The target was a DUF465 domain-containing protein: MFHEFRDEISVLKASNPHFDKIFEQHNQLDDDIKTAEQQNASDAEINQMKKQKLKLKDEIHAMIMEYKEQQKPKHV

The starting binder was a nanobody (VHH), numbered sequentially along its chain: EVQLVESGGRLVRTGGSLRLSCAASGRTFSKYGMGWFRQAPGKEREVVAAIHAGLPVAWHADFVKGRFTISRDNAKNTVYLQMNSLKPEDTAVYYCAAISGGGINMRNPAYWGQGTQVTVSS

In silico complex, binder last:
Amino acid sequence: MFHEFRDEISVLKASNPHFDKIFEQHNQLDDDIKTAEQQNASDAEINQMKKQKLKLKDEIHAMIMEYKEQQKPKHV
Amino acid sequence: EVQLVESGGRLVRTGGSLRLSCAASGRTFSKYGMGWFRQAPGKEREVVAAIHAGLPVAWHADFVKGRFTISRDNAKNTVYLQMNSLKPEDTAVYYCAAISGGGINMRNPAYWGQGTQVTVSS
């Protein structure tokens, strides 16, 4: 996920506990969806997992973009 | 380390309801995915339900679908199993379990409770 931002992710995971938490939740949820599908979880349960995964992915991306903007030199 | 203690198991009649509780001790309860297992005499232990540590995500086995509901209260370090429309087939020892990650994959739990007996009479 977001391999083009690997360096930014590494910095954010080390420096921002909230980012680290949601990044790990996203990865864990990826595994949970596979497990739930293999064990015939209901469509409602799987759909809730996918909804949460997408929400986390969007938040992760927003935090990466905000970090990148903060690293830009100030122009005079 | 986490220690888990189940309670609430008792004799109930078919069609009855029961709530099991699992009290956890330890500093990191909120980091663990939690689940309920059951084991009837002569049968293998089976997963009943699982709940994520910090996301509104849960899973229930097909054989309890619509009848049982897992929940957790991180402030009280407790996970619950609400059991409705009980059947004699639900008779088993019920175990609480925790996994090191926050997910719902109950393949290899890190910690187990000692179990609580649920008996459903006809």

All structures and outcomes came from computational assessment of the interface, not from experiment.

The first variant, P56Q+W59G, ranked far lower than the starting design. In the binder's CDR2, P56 had rested against target Q52 and formed a backbone hydrogen bond to target Q48, while W59 had covered target Q39 and A41. The variant had no reliable predicted pose. Losing either proline's rigidity or tryptophan's broad surface could have been responsible.

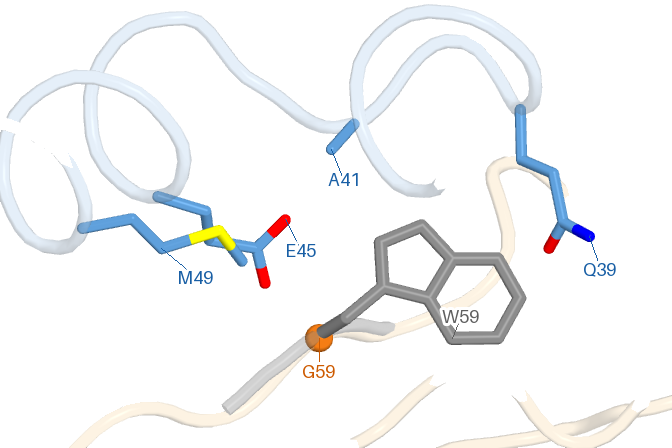
W59G near target Q39, A41, E45 and M49, with the variant laid onto the earlier pose, the old side chain in gray, the new residue in orange and target residues in blue. Here and below, any dashes link polar atoms that lie close in one sampled model; a bond that most other predictions lack is treated as absent in the text.

P56Y+A58E also ranked far below the start. Besides replacing the proline, it put an acid at CDR2 position 58, where alanine had only grazed target E45 and M49. The binder could not be placed with confidence. Repulsion from target E45 was a plausible cost, but could not be separated from the effect of the bulky tyrosine.

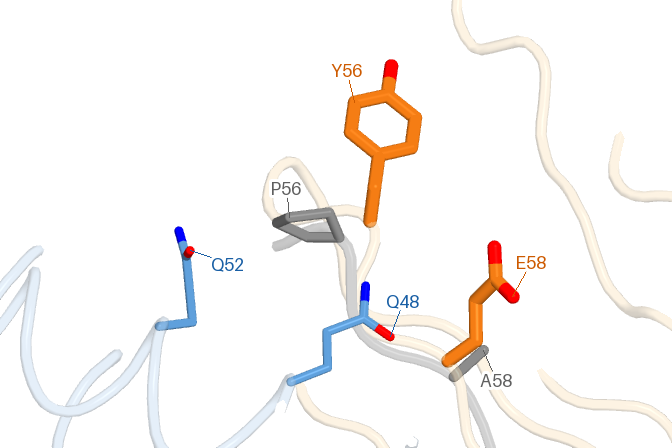
P56Y+A58E, shown with target Q48 and Q52.

G101P, in CDR3, ranked lower than the starting design. The glycine had made only slight contact with target Q28, yet its replacement left the pose uncertain. Lost contact explained little here. Glycine can adopt backbone angles that proline cannot, so the substitution may have distorted the loop.

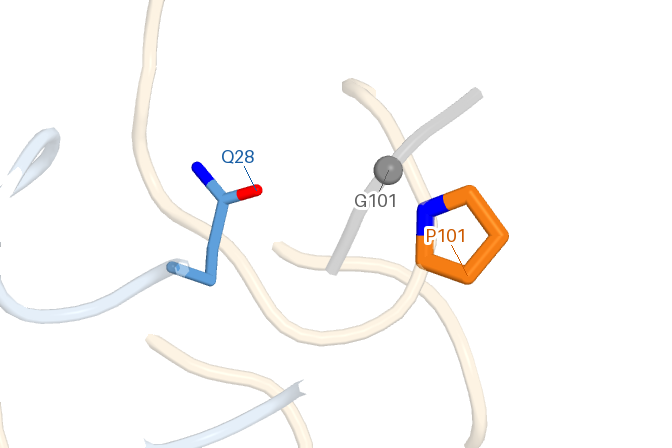
G101P, shown with target Q28.

With G54I+P56S, the design ranked far lower than the start. Binder G54 had brushed target Q25, and P56 had engaged target Q48 and Q52. No dependable arrangement emerged for the variant. A branched side chain at 54 may have crowded CDR2, or serine at 56 may have loosened it.

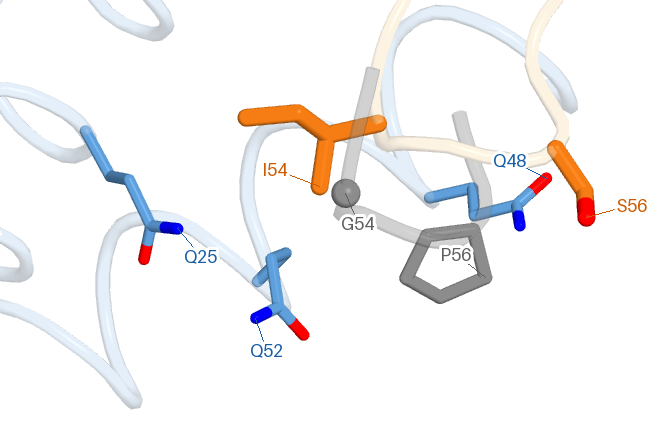
G54I+P56S, shown with target Q25, Q48 and Q52.

H52Q+A58W ranked higher and became the best design so far. In CDR2, binder H52 had lightly touched target Q25, Q28 and D32, whereas the new glutamine hydrogen-bonded to D32. A flexible amide is a suitable donor for a carboxylate, which may explain the gain. Binder W58, like the alanine before it, only skimmed target E45 and M49 in this model. Elsewhere, binder N105 lost its hydrogen bond to target T35. Both substitutions were carried forward, and neither could be credited alone.

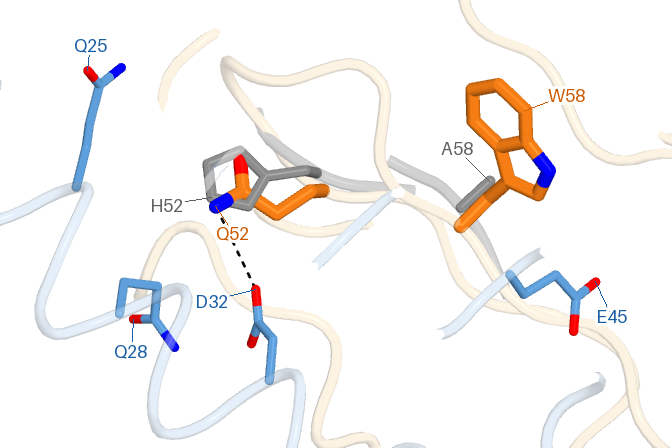
H52Q+A58W, shown with target Q25, Q28, D32 and E45.

Adding W59E+G103L gave a variant that ranked far lower than this new best. Binder W59 had lain against target Q39 and A41, and G103 in CDR3 had made marginal contact with target Q28 and D32. The altered binder had no convincing pose. Glutamate replaced an aromatic surface with a negative charge near the acidic target E45, while leucine added bulk where there had been no side chain. Either could have disrupted the fit.

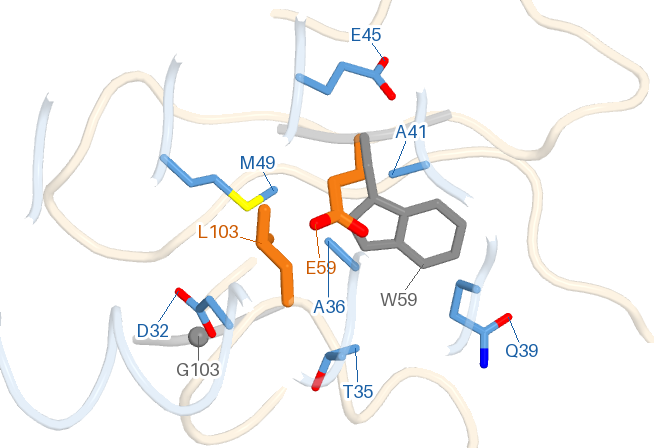
W59E+G103L laid onto the earlier pose, with target residues including D32, Q39, A41 and E45.

Y32H+G102R ranked higher, and both substitutions were kept in the best design so far. Binder position 32, in CDR1, had no consistent contact with the target as either tyrosine or histidine. Position 102, in CDR3, only grazed target Q28 as either glycine or arginine. The contacts therefore did not explain the improvement. A positive charge might have complemented nearby target acids such as D31 and D32 at a distance, but no salt bridge appeared.

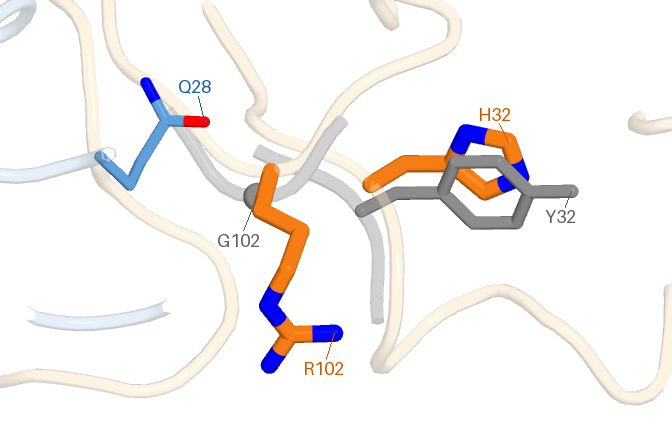
Y32H+G102R, shown with target Q28.

W59P+I104V ranked far below the best design so far. Binder W59 by now packed against target M49 as well as Q39 and A41. In CDR3, I104 had contacted target D32, T35 and M49, with a backbone hydrogen bond to D32. No trustworthy pose remained after the change. Both substitutions removed nonpolar surface around target M49, and proline also constrained the backbone, so the pair offered several possible causes.

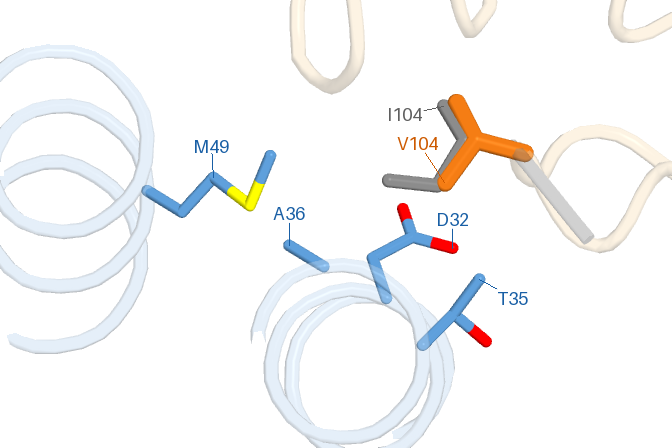
I104V laid onto the earlier pose, with target D32, T35, A36 and M49.

I104L ranked higher and was carried forward in the best design so far. Leucine kept the backbone hydrogen bond to target D32 and the packing against D32 and M49, although neither it nor binder N105 now packed against target T35. Meanwhile, binder V57 gained contact with target Q48 and Q52. Leucine and isoleucine are the same size but branch at different atoms, so the gain probably came from shape, which may have let CDR2 settle closer to the target.

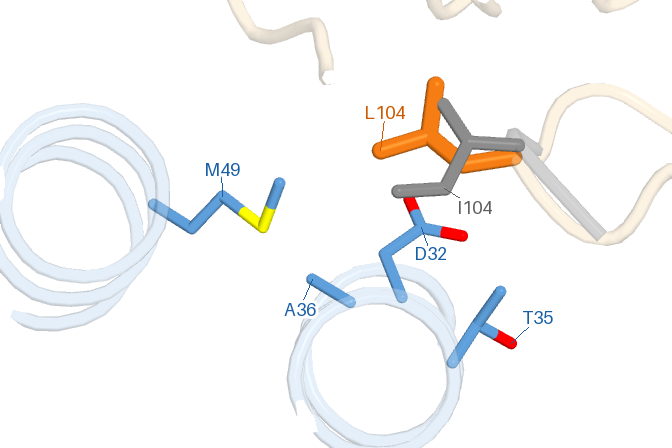
I104L, shown with target D32, T35, A36 and M49.

G103K ranked far lower than the leucine-bearing design. The glycine had sat just within reach of target Q28 and D32, but lysine found no steady partner and the pose shifted. Binder L104 lost its backbone hydrogen bond to target D32, binder L55 left target L29, and binder V57 left target Q48. New packing of binder Q52 against target Q28, and of binder W59 against target E45, did not compensate. Together with the earlier variant containing G103L, this suggested that position 103 needed glycine's small size or backbone freedom, even with a target acid close by to attract a lysine.

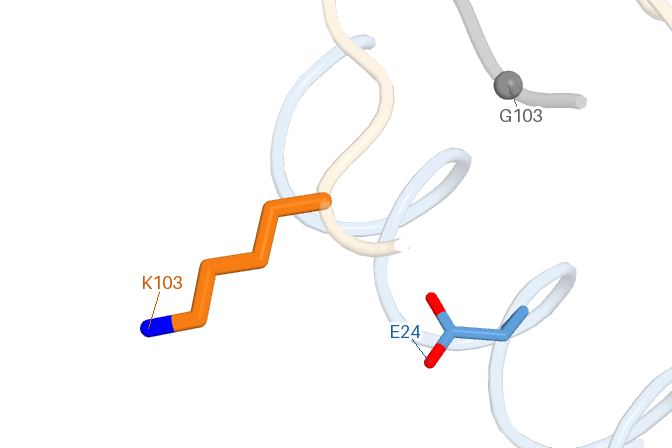
G103K and target E24, with the earlier binder laid onto the new pose.

The CDR2 pair L55V+W58T ranked far lower than the best design so far. Binder L55 had nestled against target Q25, L29 and L56, and W58 by this stage leaned on target E45. The variant's placement was unresolved. Valine may have been too short to reach the two target leucines, although the simultaneous loss of tryptophan prevented a firm attribution.

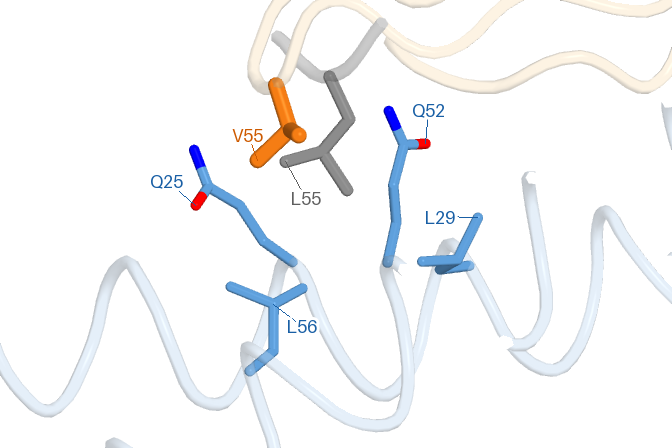
L55V, shown with target Q25, L29, Q52 and L56.

L55I+P56V likewise ranked far lower. It altered both the binder leucine that met target Q25, L29 and L56 and the proline that met target Q48 and Q52, and it yielded no credible pose. Both replacements were nonpolar and similar in size to the originals, which suggested that this stretch needed a particular shape as well as hydrophobicity.

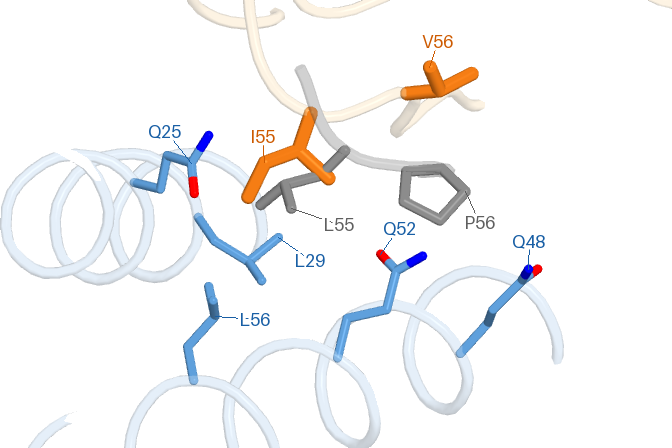
L55I+P56V, shown with target Q25, L29, Q48, Q52 and L56.

On its own, W58T ranked far below the best design so far. Tryptophan's packing against target E45 gave way to faint contact with E45 and M49. The effect spread along CDR2: binder P56 lost its hydrogen bond to target Q48 and its packing against target Q52, and binder V57 lost contact with target Q48. Threonine thus appeared to unseat its neighbors. It could also have accounted for the fall of L55V+W58T, leaving the effect of L55V unknown.

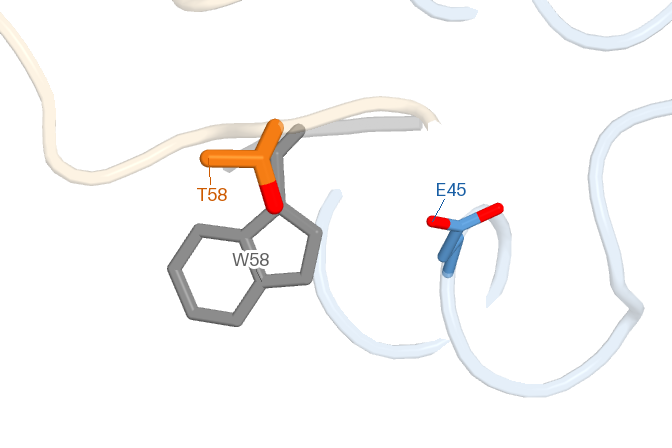
W58T, shown with target E45.

V57Y also ranked far lower. Binder V57 had sat among target L29, Q48, M49 and Q52, and with tyrosine there the complex could not be modelled with confidence. A position already so enclosed probably had no room for an aromatic ring.

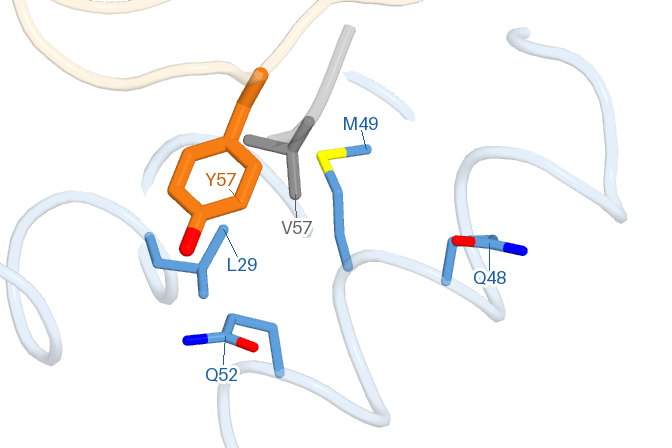
V57Y, shown with target L29, Q48, M49 and Q52.

W58S+L104I ranked lower than the best design so far. Serine only brushed target E45 and M49, giving up tryptophan's packing against E45, and binder W59 lost contact with target M49. The restored I104 and binder N105 both packed against target T35 again, without rescuing the design. Reversing I104L could itself have explained the decline. The drop was milder than with W58T, and binder P56 kept its contacts, as it had beside the original alanine. Threonine's branched shape may therefore have carried a cost beyond the loss of tryptophan.

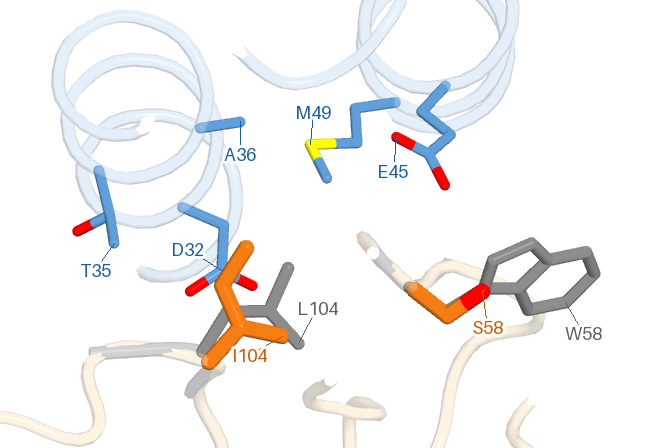
W58S+L104I, shown with target D32, T35, A36, E45 and M49.

With P56H, the design ranked far lower. Histidine lost the backbone hydrogen bond to target Q48 and kept only a glancing contact with target Q52, while binder V57 lost its packing against both. This substitution isolated a position previously changed only in pairs. Histidine has the same backbone carbonyl as proline, so the lost bond suggested that proline's ring had held the backbone in place. That reading fitted the large falls of the variants with glutamine, tyrosine, serine or valine there.

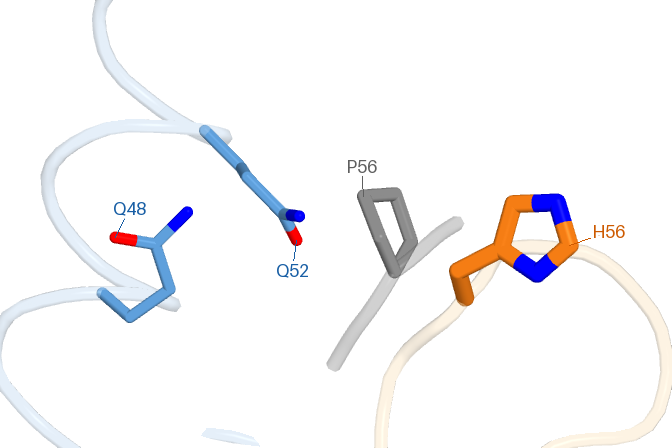
P56H, shown with target Q48 and Q52.

The best design overall was Y32H+H52Q+A58W+G102R+I104L, which ranked far higher than the start and had a confidently predicted interface.

Its sequence was: EVQLVESGGRLVRTGGSLRLSCAASGRTFSKHGMGWFRQAPGKEREVVAAIQAGLPVWWHADFVKGRFTISRDNAKNTVYLQMNSLKPEDTAVYYCAAISGRGLNMRNPAYWGQGTQVTVSS

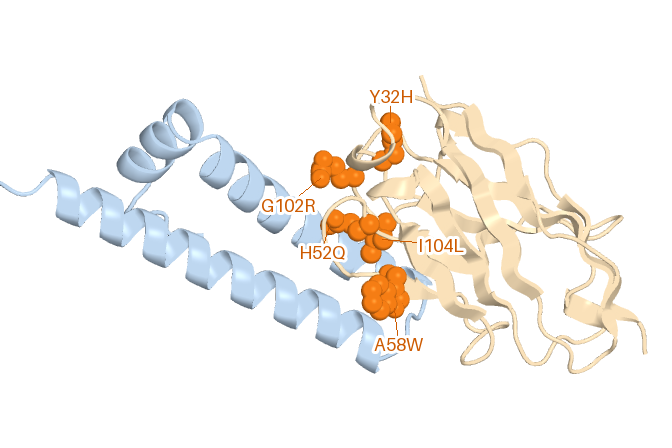
The whole final complex, with the target in pale blue, the binder in pale orange and the side chains that differ from the start as orange spheres.

Against this largely helical site, the predictions favored a closely fitted CDR2. That meant leucine at binder position 55 against target Q25, L29 and L56, a rigid proline at 56 presenting its backbone to target Q48, and a compact valine at 57 among target L29, Q48, M49 and Q52. Broad aromatic side chains followed, with binder W58 against target E45 and binder W59 across target Q39, A41 and M49. The adjoining framework residue H60, which was never varied, hydrogen-bonded to target E45.

Around target D32, the predictions favored a hydrogen-bond donor such as glutamine at binder position 52, and a leucine at 104 that bonded to D32 through its backbone while packing against target M49. Binder H32 and R102 were favored as a pair, without a clear explanation from contacts. The clearest things to avoid in the binder were replacing P56, an aromatic ring at 57, threonine at 58, proline at 101 and a long side chain at 103. Every variant lacking W59 also ranked far lower, although each carried a second substitution.